Minibinder design against very short patch repair endonuclease

The target is the very short patch repair endonuclease from Burkholderiaceae.

Target sequence: MTDKISQILRSKIMRSIKSSGTRPELLVRSLVFSLGYRYRLTRPKLPGRPDLIFPGRKKVIFVHGCFWHGHFWSVKECHLAREPAGEYWKTKLVRNVTRDLSVVEELHAIGWDVLIIWECQLANLSTVRENIVAFLGPSRTR

Starting binder sequence: MKEEEEKRREKKLERIRYKDLKKRVKVALKIVEKLLKKAKKNGDDSADDIKEYERLIKKLKKDLKKYKRVLRKQ

Backbone model:
Amino acid sequence: MTDKISQILRSKIMRSIKSSGTRPELLVRSLVFSLGYRYRLTRPKLPGRPDLIFPGRKKVIFVHGCFWHGHFWSVKECHLAREPAGEYWKTKLVRNVTRDLSVVEELHAIGWDVLIIWECQLANLSTVRENIVAFLGPSRTR
Amino acid sequence: MKEEEEKRREKKLERIRYKDLKKRVKVALKIVEKLLKKAKKNGDDSADDIKEYERLIKKLKKDLKKYKRVLRKQ
């Protein structure tokens, strides 16, 4: 039963991603909420505009598209994105990656911890759930 | 027991996050260093790019040193 529910949800994610206009951050928001955590979408003066903000825990989650944020440079193989050929795209993507890295360090400097969830990882929701729980700690809403 | 296991999982995940940061910084550093070399060969047309790349390289090297230190302590 649990495998069928997870498989159904995984299929919805993949269809949404393929149809363009997919909002992986919306899926992560729903998952986090179903796990019993509360979050904010905005916080003035917080670097990087994280997708989910947990002020009481001083933690944030970013949900990254794999191509635009260069996931293929972090892992041996990403099933959604490959490194593009040519210097033009490498120049654009390295600027995105360096900005992402700078934001992480800005957040660390003011005492916040950062979790990045990649779009391709959403194909395995059980692992994503485990990582979220390990990152955030016990739910406070109960 | 369960509290200790949860702390161990959190520590393991934190190490994975820093390993990922280290890898991303290393790749970004290699690419920017290559772009800097190319910009210097192109002459005056690349002066602003050269300054930007040099600044990025300094920052990336500082971050890399930090991540190596964090991972070494664990």
């Amino acid at each position: 039963m649990t495998d069928k529910i997870s498989q159904i949800l995984r299929s919805k994610i993949m269809r949404s991603i393929k149809s363009s206009g997919t909002r992986p951050e919306l899926l992560v928001r729903s998952l986090v909420f179903s796990l019993g955590y509360r979050y904010r979408l905005t916080r003035p003066k917080l670097p990087g505009r994280p997708d989910l903000i947990f002020p009481g825990r001083k933690k944030v989650i970013f949900v990254h598209g794999c191509f635009w944020h260069g996931h293929f440079w972090s892992v041996k193989e990403c099933h959604l994105a490959r490194e593009p050929a040519g210097e033009y795209w490498k120049t654009k993507l390295v600027r995105n990656v360096t900005r992402d890295l700078s934001v992480v360090e800005e957040l660390h400097a003011i005492g916040w911890d950062v979790l990045i969830i990649w779009e391709c990882q959403l194909a395995n929701l059980s692992t994503v759930r485990e990582n979220i729980v390990a990152f955030l700690g016990p739910s406070r809403t109960r | 027991m369960k509290e200790e296991e949860e702390k161990r999982r959190e520590k393991k995940l934190e190490r994975i996050r820093y390993k990922d940061l280290k890898k991303r910084v290393k790749v970004a550093l290699k690419i920017v260093e290559k772009l800097l070399k190319k910009a210097k060969k192109n002459g005056d047309d690349s002066a602003d790019d050269i300054k930007e790349y040099e600044r990025l390289i300094k920052k990336l090297k500082k971050d890399l040193k930090k991540y190596k230190r964090v991972l070494r302590k664990q």

All structures and effects here come from computation, and none is measured by experiment.

1. E6→I with L35→I: binder predicted to be on par with the parent sequence (the best so far, here the starting one). Both sit in helix 1. I6 packs on target V133, and I35 shifts from target E87 to T91. The salt bridge to E87 passes from binder K38 to K34, so contacts are largely exchanged. Neither change is kept.

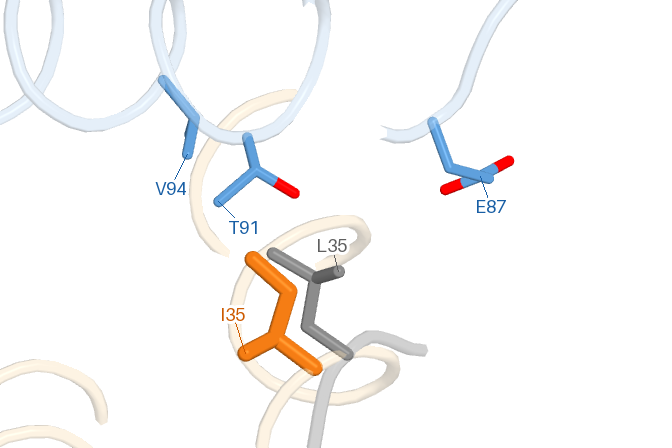
L35→I near target E87, T91 and V94, with the old side chain gray, the new one orange and target residues blue. The close-ups each come from a single predicted structure, whose polar contacts are dashed; the text goes by what most predictions agree on, which may be fewer bonds.

2. V25→G with Q74→L strengthens predicted binding. In helix 1, V25 rests on target L101, whereas G25 only grazes V97 and L101. Binder position 74 has no lasting target contact either way. Binder R9 gains a salt bridge to target E130 and a hydrogen bond to N131. Removing the valine side chain may let the helix settle differently, though neither change is tested alone. This becomes the parent sequence.

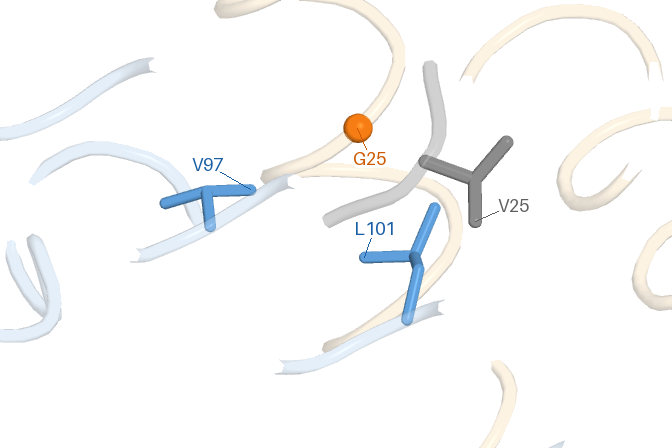
V25→G near target V97 and L101.

3. Modeling suggests that, with E52→S and Y67→W in helix 2, the binder loses affinity. S52 gives up a faint contact with target R95. W67 still packs on target L101 and E105 and hydrogen-bonds to E105, but loses tyrosine's bond to the L101 backbone. The larger ring may fit less well. Both changes are dropped.

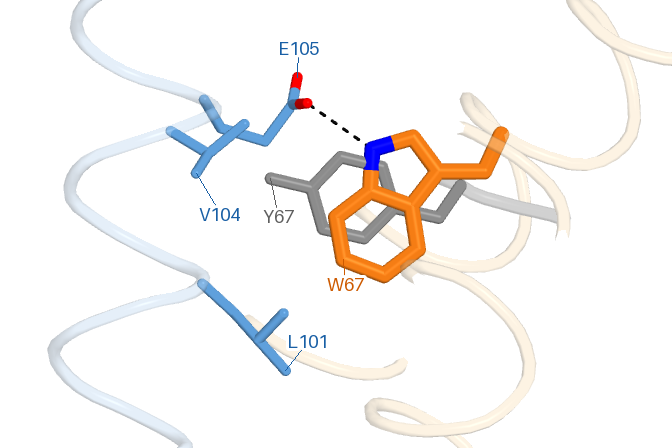
Y67→W near target L101, V104 and E105.

4. The binder with R17→M and Y67→F should bind more avidly than the parent sequence. In helix 1, M17 trades a salt bridge to target D113 and a hydrogen bond to the V114 backbone for packing on V114 and I116. F67 loses its hydrogen bonds but adds target V104 to L101 and E105. Nonpolar side chains plausibly suit these hydrophobic patches. The pair enters the parent sequence.

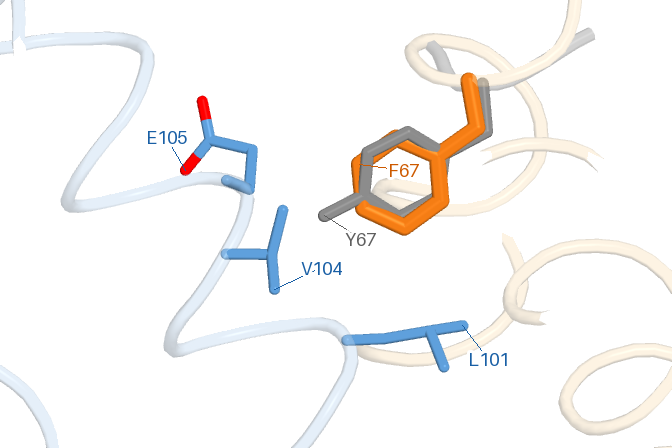
Y67→F near target L101, V104 and E105.

5. D63→N with F67→Y: binder likely on par with the parent sequence. In helix 2, N63 removes a negative charge beside target E105 and still hydrogen-bonds to S102. Y67 regains its bond to the target L101 backbone and loses V104. Either ring seems acceptable, hinting that M17 matters in design 4, although N63 could mask a cost. Neither change is kept.

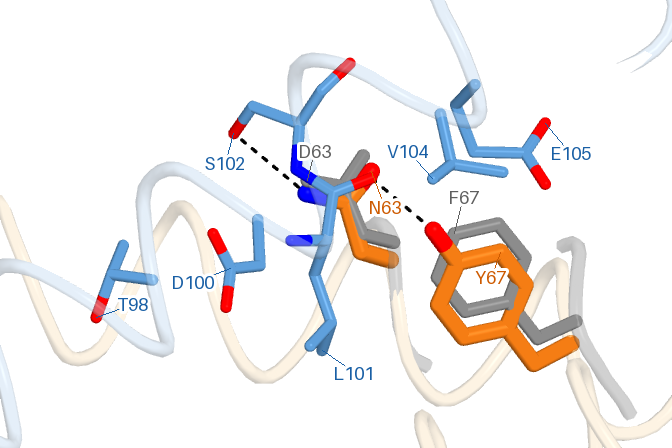
F67→Y and D63→N near target L101, S102, V104 and E105.

6. K23→L with D63→A leaves predicted binding essentially unchanged. L23, in helix 1, lies against target S74 as the lysine does. A63 keeps target L101 but sheds both the hydrogen bonds to S102 and the repulsion from E105, effects that may cancel. The parent sequence stays.

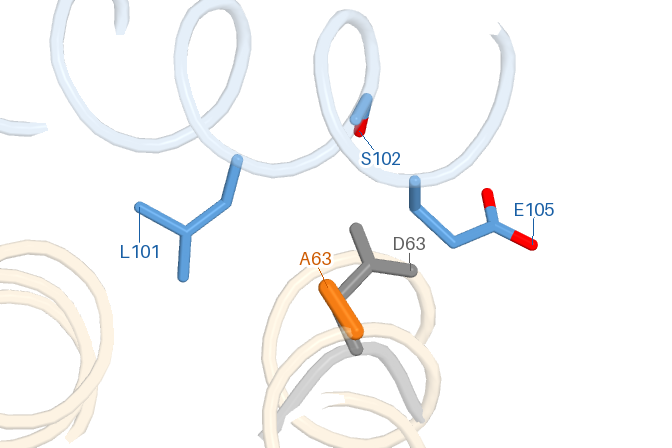
D63→A near target L101, S102 and E105.

7. Modeling suggests that L13→H with M17→W costs the binder affinity. H13, in helix 1, moves from target N131 to F135. W17 reaches target V104 and hydrogen-bonds to the V114 backbone, but leaves I116, while binder R9 loses its salt bridge to target E130. The bulkier rings may displace this end of the helix. Both are discarded.

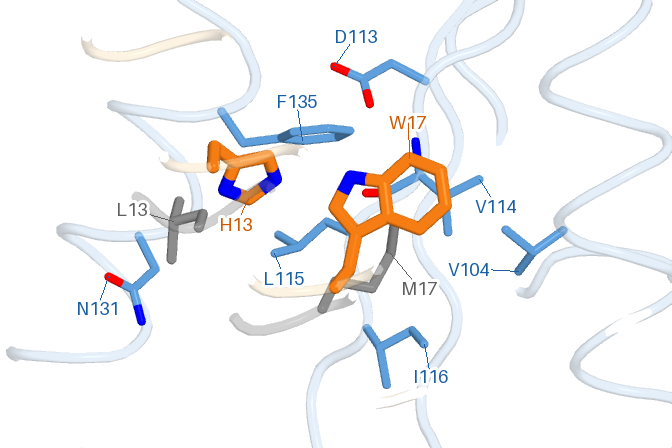
M17→W and L13→H near target V104, V114, I116, N131 and F135.

8. The binder with L13→S and D63→P should bind about as avidly as the parent sequence. S13 only brushes target N131, suggesting that leucine's packing there is dispensable. P63 packs on target L101 and E105 without bonding to S102. Proline usually strains a helix, yet no net penalty appears. Neither change is carried forward.

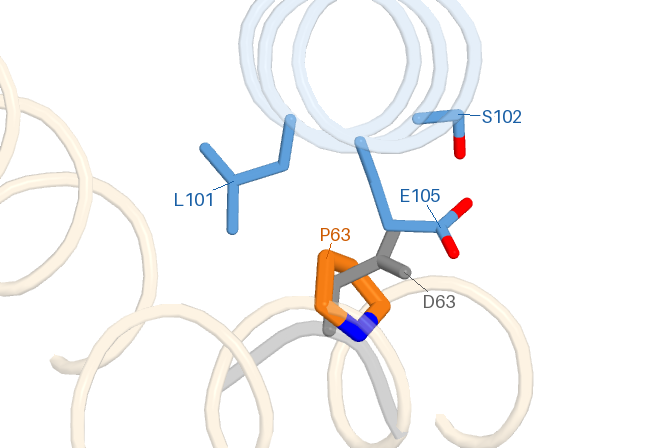
D63→P near target L101, S102 and E105.

9. R24→E with K38→L: binder predicted to be far looser than the parent sequence. In the parent's helix 1, R24 forms a salt bridge with target D100, hydrogen-bonds to the H69 backbone and packs on W73, S74, V97 and W118. Binder K38 pairs with target E87. The variant has no reliable modeled placement, so its contacts are unknown. Glutamate near D100 is plausibly repulsive, and leucine cannot pair with E87. Both changes are rejected.

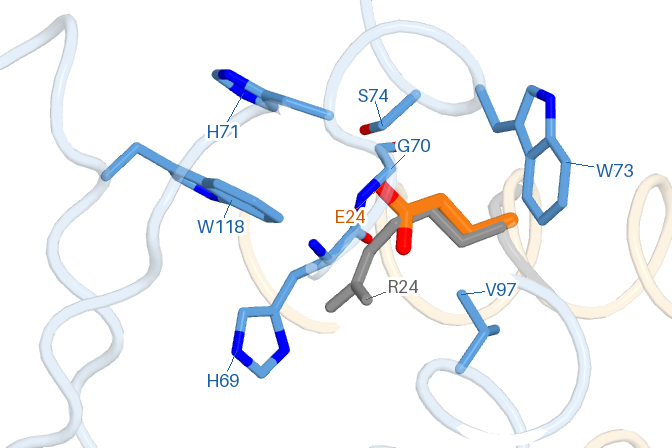
R24→E laid onto the parent's pose, near target H69, W73, S74, V97 and W118.

10. R9→L with R24→Q has little effect on predicted binding. L9, in helix 1, keeps target A134 but loses E130 and N131. Q24 lacks the salt bridge to target D100, yet hydrogen-bonds to the H69 and G70 backbone and still packs on W73, S74 and W118. Neither positive charge appears essential. The parent sequence is retained.

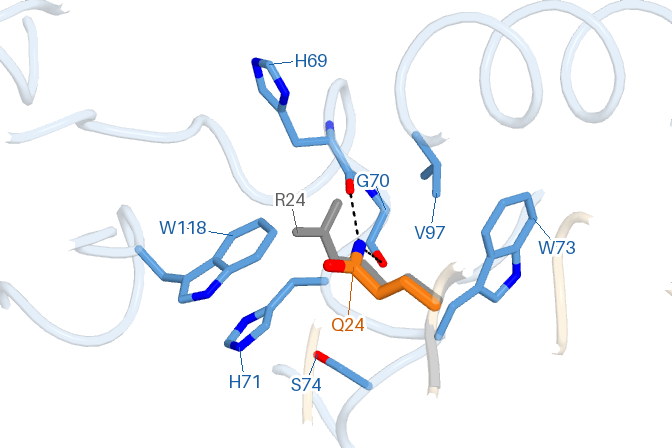
R24→Q near target H69, G70, W73, S74 and W118.

11. Modeling suggests that the binder retains its affinity upon L56→A and K59→N. Both helix 2 positions pack on target T98 in the parent sequence, and the shorter replacements scarcely reach it. That packing seems to contribute little, or is offset by new contacts such as binder I31 on target K90. Neither change is kept.

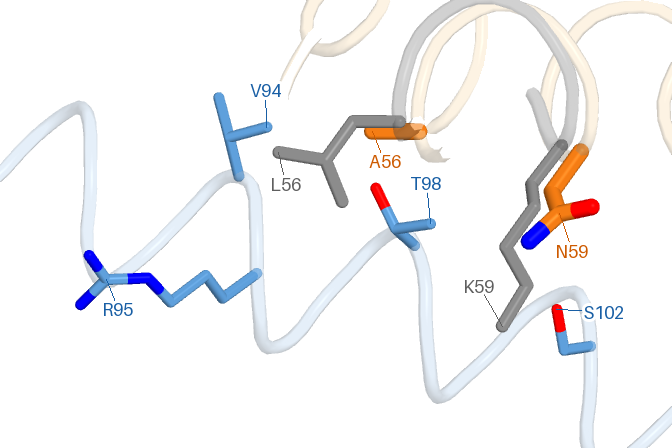
L56→A and K59→N near target V94, R95, T98 and S102.

12. The binder with G25→N and E52→K should bind much less avidly than the parent sequence. N25 puts a polar side chain against hydrophobic target L101, where glycine leaves room. K52 loses the salt bridge that E52 makes with target R95 in the current parent, and could be repelled instead. Binder R9 also loses contacts with target E130 and N131. Either change could be responsible, and both are dropped.

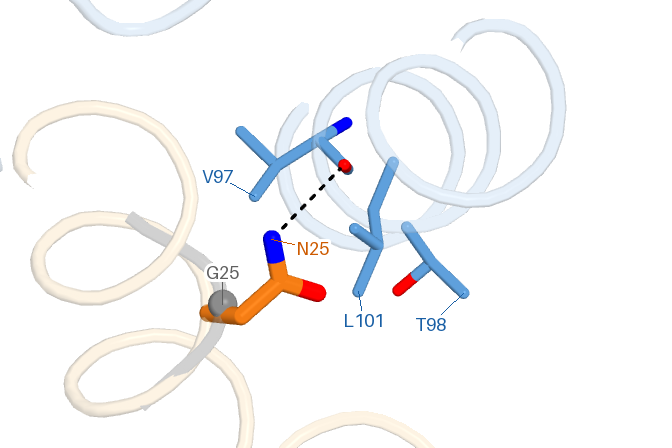
G25→N near target V97, T98 and L101.

13. D20→L with K66→Y: binder likely far looser than the parent sequence. D20, in helix 1, hydrogen-bonds to target S74 and packs on W118. K66, in helix 2, forms a salt bridge with target E105. The replacements cannot reproduce these polar interactions, which may explain the drop, but the variant's placement is too uncertain to tell. Both are discarded.

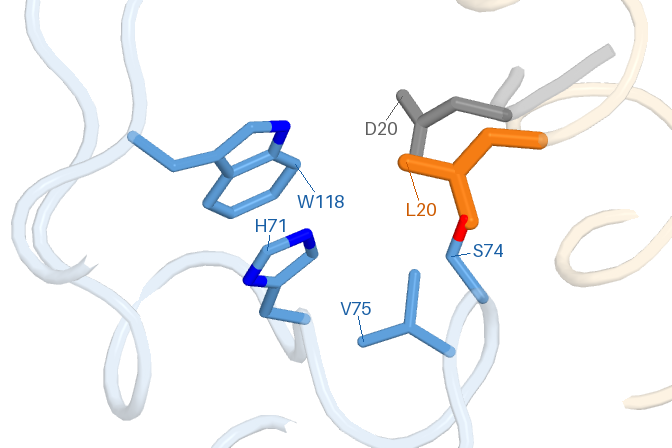
D20→L laid onto the parent's pose, near target H71, S74, V75 and W118.

14. E6→D with L56→V leaves predicted binding about the same. D6 still touches target A134 and V56 still packs on target T98, so the shorter side chains apparently do the same jobs. The parent sequence stays.

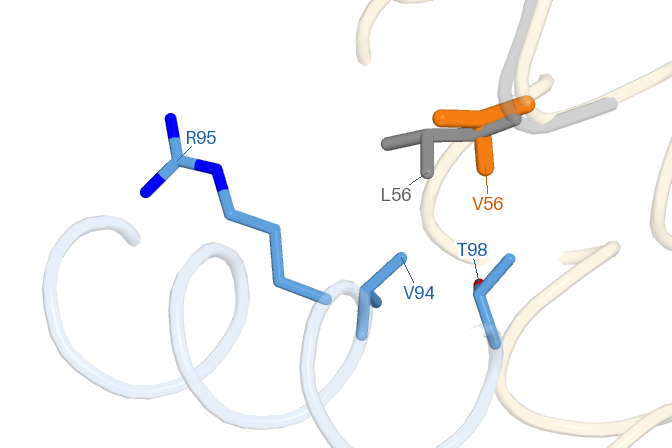
L56→V near target V94, R95 and T98.

15. Modeling suggests that, upon D20→E and Y53→H, the binder loses affinity. E20 still touches target S74 but loses the hydrogen bond and the packing on W118. H53, in helix 2, gives up only a marginal contact with target T91. Since glutamate preserves the charge, aspartate's shorter reach may be what fits, though the changes are not separated. Neither is kept.

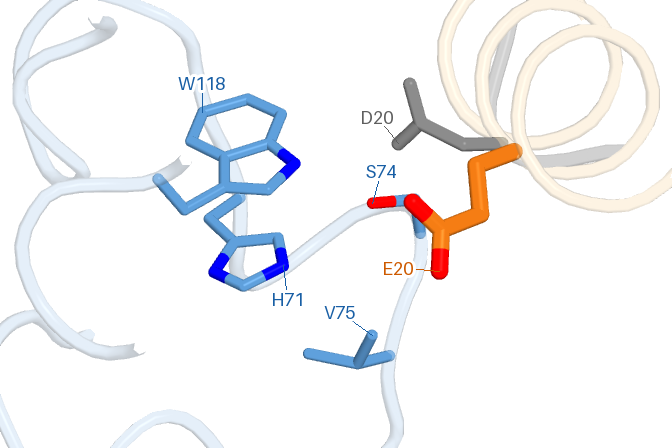
D20→E near target H71, S74, V75 and W118.

16. The binder with R24→A and D63→S should bind about as avidly as the parent sequence. A24 retains only target W73, while S63 packs on target L101 and hydrogen-bonds to E105, possibly compensating. With alanine and glutamine both tolerated at 24, the drop in design 9 more likely reflects the added negative charge, K38→L, or both. Neither change is carried forward.

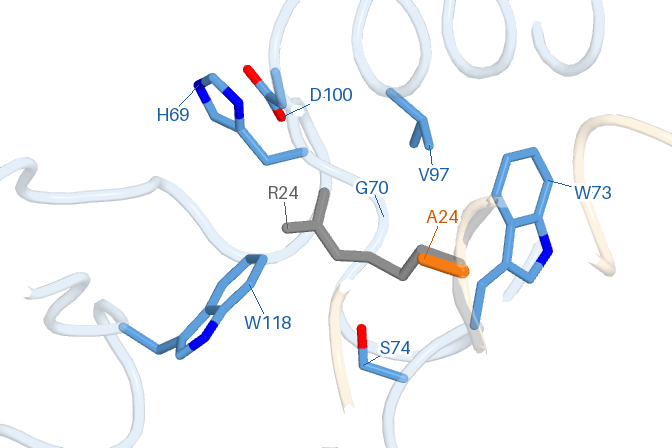
R24→A near target H69, W73, S74, D100 and W118.

The best sequence overall is design 4, which carries R17→M, V25→G, Y67→F and Q74→L and is predicted to bind better than the start, with a confidently modeled interface.

Final sequence: MKEEEEKRREKKLERIMYKDLKKRGKVALKIVEKLLKKAKKNGDDSADDIKEYERLIKKLKKDLKKFKRVLRKL

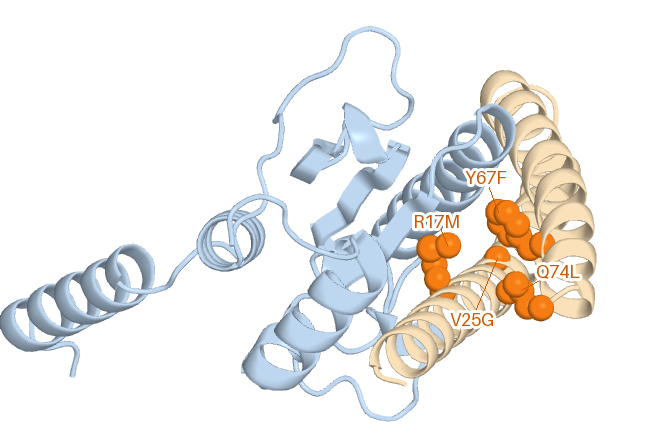
The final complex, with the target pale blue, the binder pale orange and side chains that differ from the start as orange spheres.

The predictions favor nonpolar packing on this target's hydrophobic patches: methionine at binder 17 against target V114 and I116, and phenylalanine or tyrosine at binder 67 against target L101. Binder L21, V27, A28 and I31 also cover target V104, W73, V97 and V94, but are untested. Glycine is favored at binder 25, and a short, hydrogen-bonding aspartate at binder 20 beside target S74 and W118.

Binder K38, E52 and K66 complement target E87, R95 and E105 and look worth keeping. Binder 6, 9, 23, 56, 59 and 63 accept the substitutions tried, and 24 tolerates neutral residues despite arginine's extensive contacts.

The predictions argue against tryptophan at binder 17 or 67, leucine or glutamate at 20, asparagine at 25, and charge reversal at 24 or 52. Every change comes paired with another, so each single-position preference remains an inference.